The target is protease synthase and sporulation negative regulatory protein PAI 1, from Bacillota.

Target sequence: MNIDVLPIGADDVKTLRDLSMRTFSETFRDEYTDEEFDTYFNTSLAEATLQAELTDSESQHFFAVVDGQPVGFLKVNVGRAQTEQELPHGFEVQRIYVLADYQGLGLGKLLFEKALQLATQTDCDYVWLGVWEHNYKAQKFYAKFGFEKFGEHTFVVGDSNDTDWLLRRSVASIREELNK

Starting sequence of the 74-residue minibinder: QSPFRAAGGLAESYDRRFKRVARAFVRVLRERRAEGKRLTREEAERLLSAARQVYPEDSPLFQLYAATVRSRVE

The predicted pose of the binder on its target:
Amino acid sequence: MNIDVLPIGADDVKTLRDLSMRTFSETFRDEYTDEEFDTYFNTSLAEATLQAELTDSESQHFFAVVDGQPVGFLKVNVGRAQTEQELPHGFEVQRIYVLADYQGLGLGKLLFEKALQLATQTDCDYVWLGVWEHNYKAQKFYAKFGFEKFGEHTFVVGDSNDTDWLLRRSVASIREELNK
Amino acid sequence: QSPFRAAGGLAESYDRRFKRVARAFVRVLRERRAEGKRLTREEAERLLSAARQVYPEDSPLFQLYAATVRSRVE
Repeated sequence: MNIDVLPIGADDVKTLRDLSMRTFSETFRDEYTDEEFDTYFNTSLAEATLQAELTDSESQHFFAVVDGQPVGFLKVNVGRAQTEQELPHGFEVQRIYVLADYQGLGLGKLLFEKALQLATQTDCDYVWLGVWEHNYKAQKFYAKFGFEKFGEHTFVVGDSNDTDWLLRRSVASIREELNK
Repeated sequence: QSPFRAAGGLAESYDRRFKRVARAFVRVLRERRAEGKRLTREEAERLLSAARQVYPEDSPLFQLYAATVRSRVE
């Protein structure tokens, strides 16, 4: 079994879109109606949207590839491409997804470790991410990677009031760990 | 048991926010469809206001969403 982590380019937009729709559907299947998925797929995952993101010099995208097949992906951001501006010198991990059939092979960890490695090659001071306040599984995962809560962001949509925790780990600590 | 095996949707917070925005739009559309009507300008502006909490207004994503919402007005 040959596993690679490869950069995603502008020529890969259709592949990225297909993979994104499949992983999104698997991840949120029981939470959303078909019409809600279609709206998301035709806006947030529209080909033009993904194309603009792929050409943004402050974002980087990678496939996890198993035996030549893209089966997962990573999106990271710096500067103004960050989804929140709490840490102007932050390195954001925005997306990590892996197809259900390829979970249990350590690909999520591989993609996350790629993100941490990339951060050490920048001038950024912290790696950070947002996690939903009730996503206890992800919270435990990030705590084991040495991430700590440093803030919250609450947003209001219709009758809904959602809070995300903002978690971070210093790039200095990551460099120290990688040099052992 | 490694938690890394279940990392399929690890960094999903941003996508969860947008799903809420998409759901709000679909629900308003369904209500207006049931009355044989399109969105009002006030409803469209409320939807766009919510989306501004998630997306930079100058982003291609916000612009596409805004065009989608506005196409259903009147």

All structures and binding effects described here are computed, not measured.

## Mutant 1: R16V

If R16V is made, the binder is predicted to bind worse than the starting design, which remains the reference for comparison. Arg16, in the binder's first helix, lies against target Phe28 and Trp132 and forms a salt bridge with target Glu31. The mutant cannot be placed reliably on the target, so its contacts are unknown. A short, uncharged valine probably replaces neither arginine's reach nor its charge.

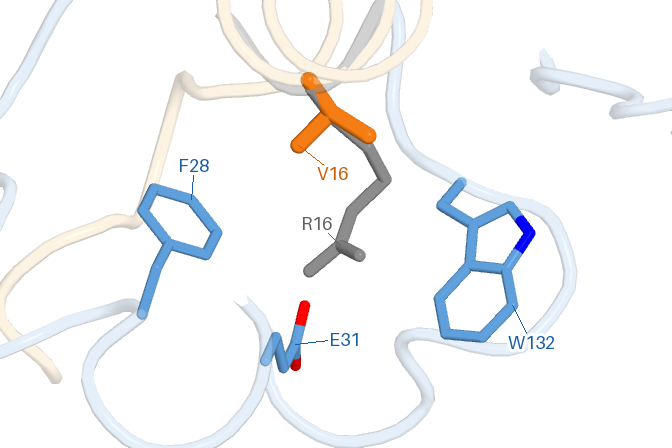
R16V beside target Phe28, Glu31 and Trp132, with the old side chain in gray, the new one in orange and target residues in blue. These views use one predicted model apiece and draw its polar contacts as dashes; the discussion ignores those that don't recur across predictions.

## Mutant 2: R5G

The predicted effect of R5G is improved engagement of the target. Arg5, in the binder's N-terminal loop, only grazes target Gln103, and Gly5 makes similarly faint contact with target Gln103 and Lys137. These contacts do not explain the gain, though glycine may let the loop settle more easily. The mutant becomes the reference.

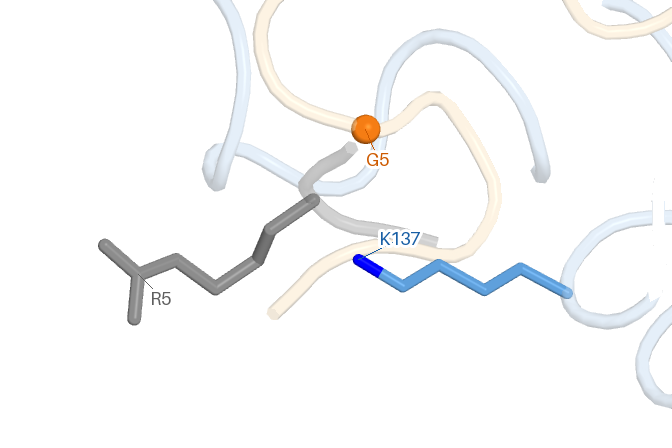
R5G near target Lys137, with the old binder superimposed on the new pose.

## Mutant 3: A11L

A11L is predicted to reduce affinity. Binder Ala11, in the same loop, touches target Arg95 and Ile96 and makes a backbone-to-backbone hydrogen bond with the latter. Leucine also reaches target Val93, Gln94, Leu129 and Tyr142, but the hydrogen bond disappears, and binder Leu10, Glu12 and Arg16 lose contacts. The added bulk appears to displace a closely fitted loop, and alanine is retained.

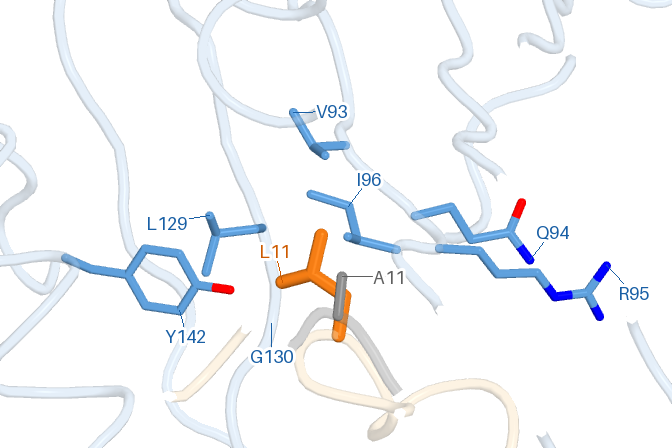
A11L among target Val93, Gln94, Arg95, Ile96, Leu129 and Tyr142.

## Mutant 4: F25L

The F25L mutant's modelled grip on the target is looser than that of the reference. Phe25, in the binder's first helix, rests against target Thr39, which the smaller leucine hardly reaches. New contacts at binder Ala7 and Ala11 apparently do not compensate. The aromatic ring may fill this space better, and it stays.

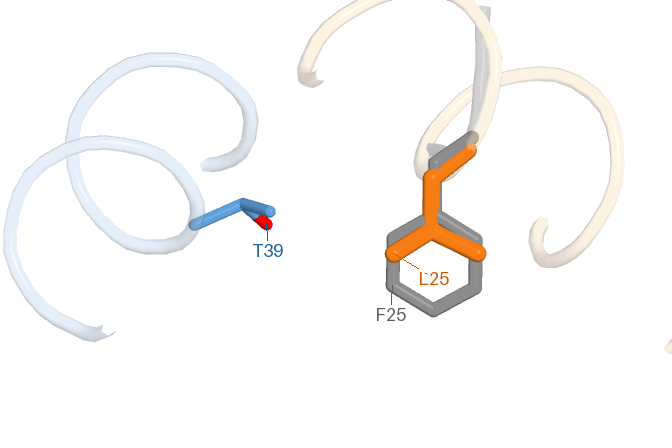
F25L next to target Thr39.

## Mutant 5: L61P

With L61P, binding is expected to increase greatly over the reference. Leu61, early in the binder's third helix, contacts target Thr43 and Ser44, whereas proline meets target Thr49. Binder Tyr55 gains a hydrogen bond to target Ser44, and binder Tyr65 settles against target Thr39. Meanwhile, binder Phe18 leaves target Thr43 and Ser44, and binder Arg20 leaves target Val157.

Proline is often well tolerated in a helix's first turn, where its missing amide hydrogen costs little. Its rigid ring may help seat this part of the binder more favorably. The new reference carries R5G and L61P.

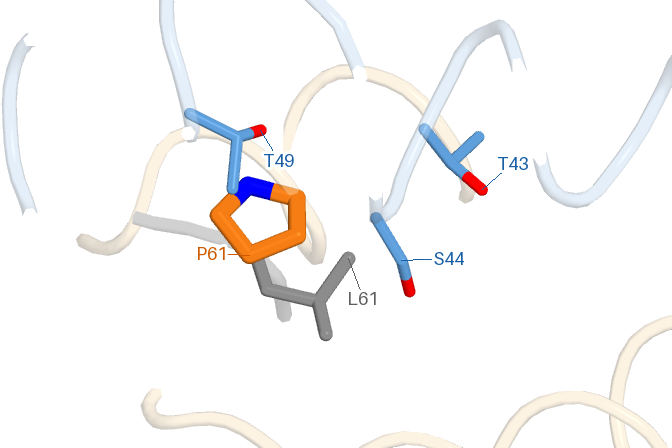
L61P with target Thr43, Ser44 and Thr49.

## Mutant 6: R23K

If R23K is introduced, the binder is expected to bind less well. Arg23, in the binder's first helix, hydrogen-bonds to the backbone of target Glu31, forms a salt bridge with target Glu36 and lies against target Tyr32. Lysine preserves the polar interactions but loses the tyrosine contact, while other contacts along the helix shift. Charge alone thus seems insufficient, perhaps because lysine lacks arginine's flat surface. The reference is unchanged.

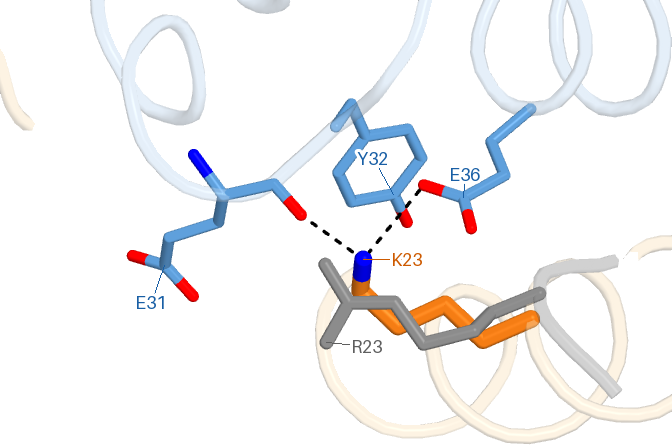
R23K beside target Glu31, Tyr32 and Glu36.

## Mutant 7: F4W

The computed effect of F4W is reduced engagement of the target. Binder Phe4, in the N-terminal loop, sits among target Ile96, Val98, Gln103 and Gly108. Tryptophan trades target Val98 and Gln103 for Lys109 and Phe141, and the backbone hydrogen bond of binder Ala7 moves from target Thr27 to Gln103. The larger ring probably shifts the loop into a poorer fit, and phenylalanine is kept.

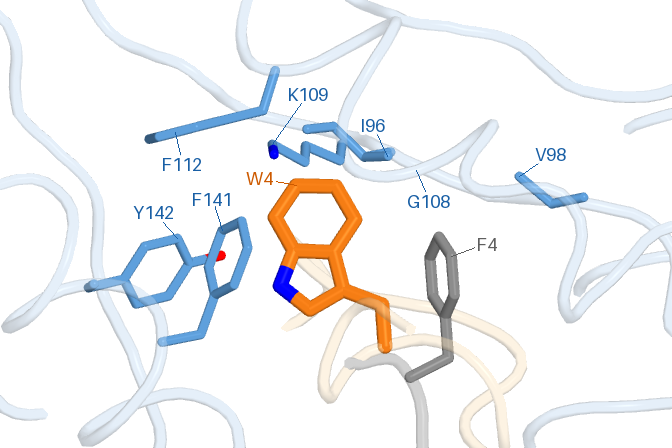
F4W among target Ile96, Val98, Gly108, Lys109 and Phe141.

## Mutant 8: A50R

A50R is computed to be an affinity-reducing substitution. Ala50, in the binder's second helix, fits against target Val157, while arginine only brushes that valine and the adjacent Gly158. Contacts along the binder's first helix are both gained and lost. A small nonpolar group seems to suit this spot better than a long charged one, and Ala50 remains.

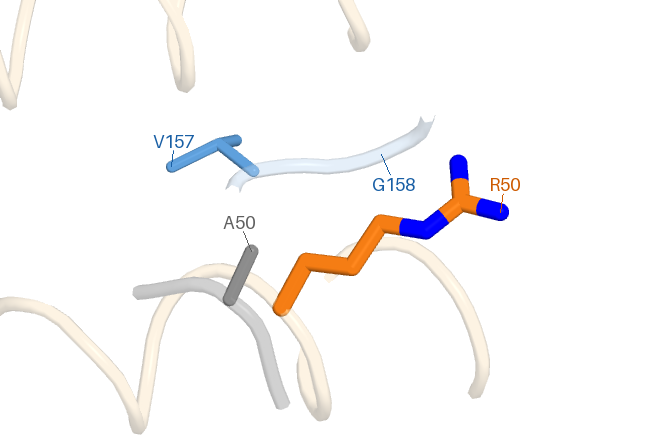
A50R near target Val157 and Gly158.

## Mutant 9: D15T

The D15T mutant is predicted to hold the target more loosely. Asp15, in the binder's first helix, accepts hydrogen bonds from target Tyr40 and Tyr97 and pairs with the positive charge of target Arg95. Threonine gives up this network for contact with target Phe28 and a backbone hydrogen bond to target Tyr32. A neutral hydroxyl is probably a poor replacement for a carboxylate surrounded by donors. Aspartate is retained.

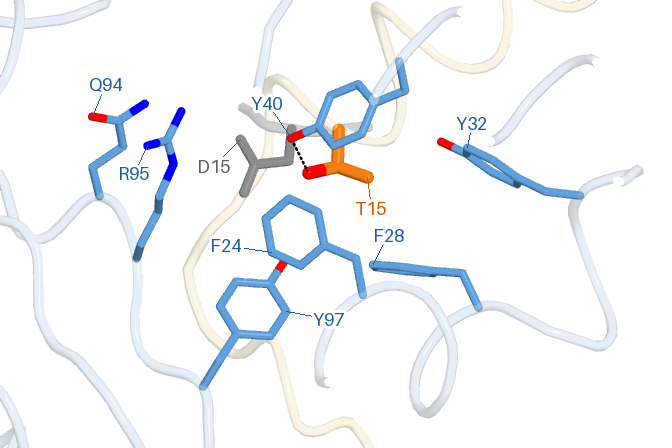
D15T with target Phe28, Tyr32, Tyr40, Arg95 and Tyr97.

## Mutant 10: Q53M

Once Q53M is made, binding is expected to decrease. Gln53, in the binder's second helix, leans on target Phe155, but methionine makes only glancing contact with that ring and target Val156. Among other shifts, binder Ala7 loses its backbone hydrogen bond to target Thr27. Greater hydrophobicity seems to offer little without a close fit, and the reference stands.

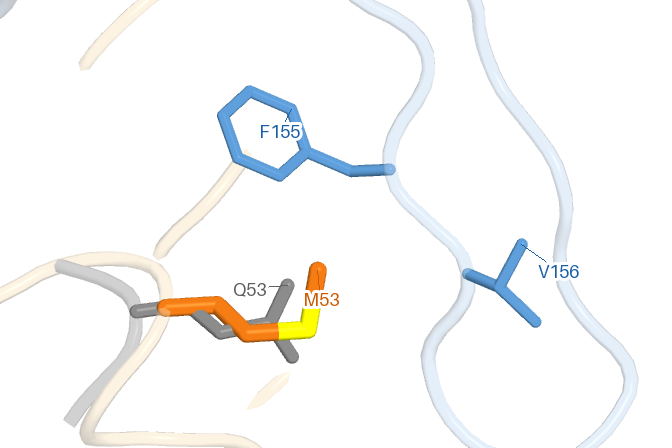
Q53M beside target Phe155 and Val156.

## Mutant 11: K19M

If K19M is made, the binder is predicted to bind better. Lys19, in the binder's first helix, is surrounded by target Phe24, Phe28, Tyr32 and Tyr40. Methionine occupies the same aromatic pocket, exchanging contact with target Phe24 for Phe37, although binder Ala7 loses its hydrogen bond to target Thr27.

The likely advantage is that methionine offers a similarly flexible chain without the cost of drawing a charge out of water. K19M joins R5G and L61P in the reference.

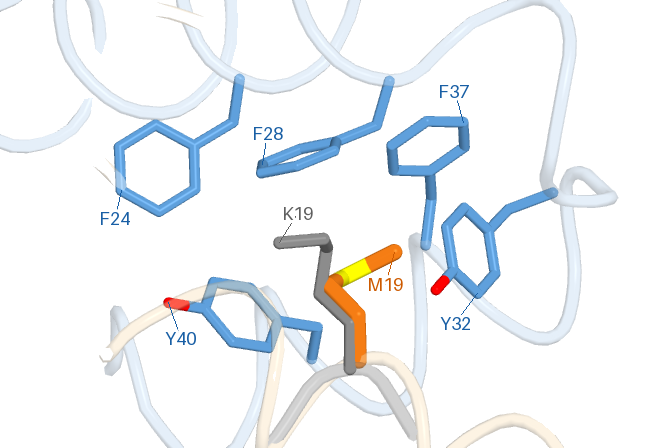
K19M among target Phe24, Phe28, Tyr32, Phe37 and Tyr40.

## Mutant 12: M19L

M19L leaves predicted engagement comparable to that of the reference. Leucine at this first-helix position meets the same target residues as methionine: Phe28, Tyr32, Phe37 and Tyr40. The pocket appears to accept a branched nonpolar chain about as readily as an unbranched one. Methionine stays in the reference.

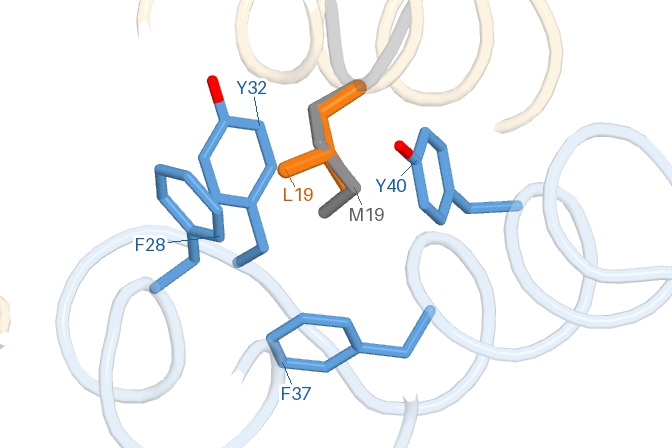
M19L with target Phe28, Tyr32, Phe37 and Tyr40.

## Mutant 13: Q53W

Q53W is predicted to lower affinity. In the current reference, binder Gln53 both touches target Phe155 and hydrogen-bonds to the backbone of target Val156. Tryptophan loses that bond and merely skims the phenylalanine. As with methionine at this second-helix position, a more hydrophobic side chain seems unable to reproduce glutamine's fit. The substitution is not carried forward.

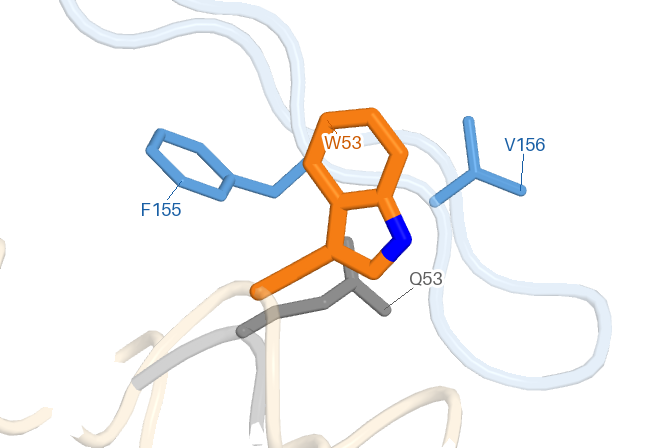
Q53W next to target Phe155 and Val156.

## Mutant 14: M19F

The M19F mutant's computed grip is about as tight as before. Phenylalanine keeps methionine's contacts with target Phe28, Tyr32, Phe37 and Tyr40 and adds target Phe24. The extra contact brings no clear benefit, suggesting that nonpolar character matters more than exact shape at binder position 19. The reference keeps methionine.

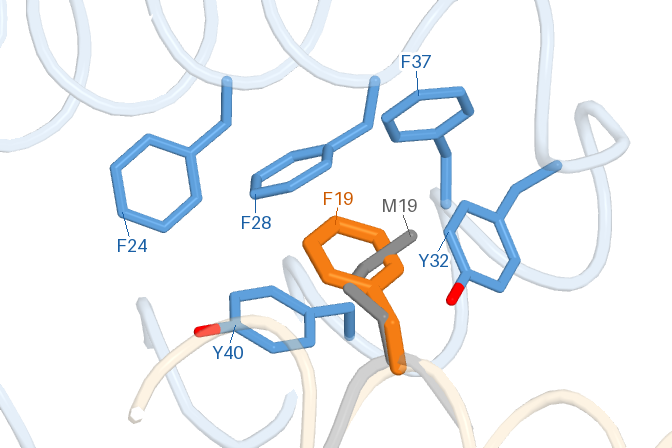
M19F among target Phe24, Phe28, Tyr32, Phe37 and Tyr40.

## Mutant 15: E12D

With E12D, binding is expected to stay roughly level with the reference. Binder Glu12, just before the first helix, touches target Tyr97 and hydrogen-bonds to target Asn135. The shorter aspartate loses that bond but keeps the tyrosine contact and meets target Phe28, while binder Asp15 draws against target Tyr40. These changes may offset one another, and glutamate is kept.

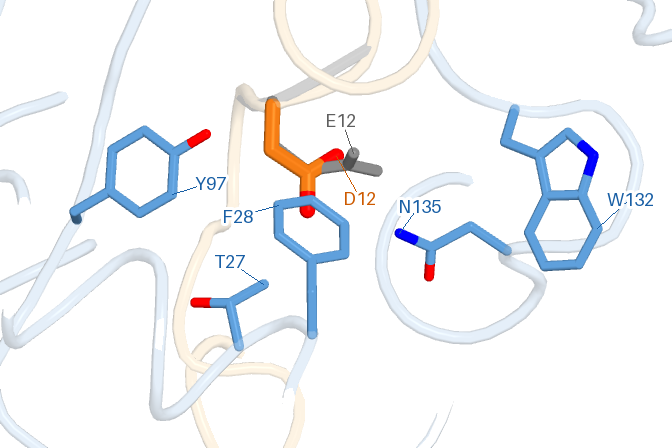
E12D near target Phe28, Tyr97 and Asn135.

## Mutant 16: R23W

If R23W is made, the binder is predicted to bind about equally well. Tryptophan at this first-helix position loses arginine's hydrogen bond to target Glu31 and salt bridge with target Glu36. However, it still lies against target Tyr32 and Glu36 and also reaches target Ser160. Taken with R23K, this suggests that a broad, flat group against the tyrosine matters more than positive charge. Arginine remains in place.

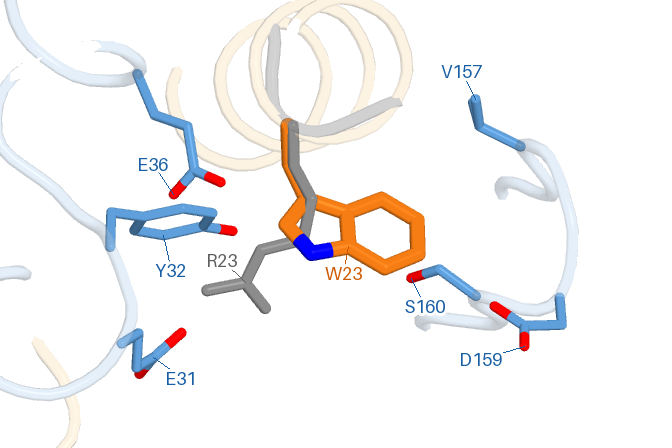
R23W with target Glu31, Tyr32, Glu36 and Ser160.

## What the target favors

The best design of the series combines R5G, K19M and L61P, and is predicted to bind far better than the start, with a confidently modelled interface.

Final sequence: QSPFGAAGGLAESYDRRFMRVARAFVRVLRERRAEGKRLTREEAERLLSAARQVYPEDSPPFQLYAATVRSRVE

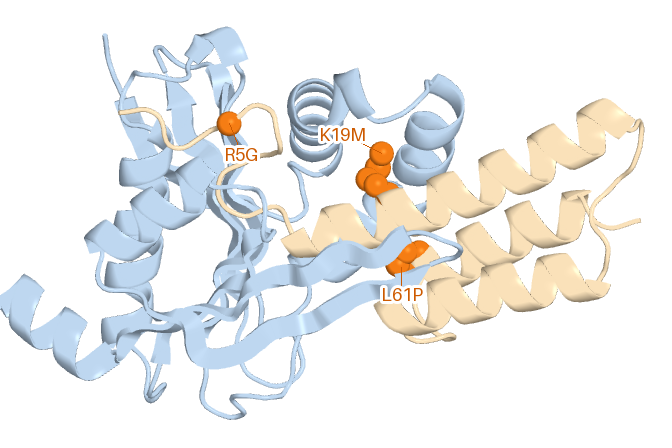
The final complex, with the target in pale blue, the binder in pale orange and the side chains that differ from the start as orange spheres.

The binder's first helix carries much of the modelled interface. Here the predictions favor a nonpolar side chain at position 19, where methionine, leucine and phenylalanine serve about equally in the target's aromatic pocket. They favor charge where it has a partner, as with binder Asp15 at target Arg95 and binder Arg16 at target Glu31. Binder position 23 accepts arginine or tryptophan, and position 25 does better with phenylalanine than leucine. Binder Arg17, Arg20, Arg30 and Arg33 also form salt bridges, though no mutant tests them.

In the binder's N-terminal loop, Leu10 and Ala11 pair with the backbone of target Ile96. The predictions favor keeping position 11 small, with phenylalanine at 4, glycine at 5 and either acidic residue at 12. In the binder's other helices, they favor Ala50 against target Val157, Gln53 beside target Phe155 and Val156, and Pro61, which gives the largest predicted gain.

The changes to avoid, on these predictions, are added bulk at binder positions 4, 11 and 50, short neutral residues at 15 and 16, lysine at 19 or 23, and large hydrophobic replacements at 53.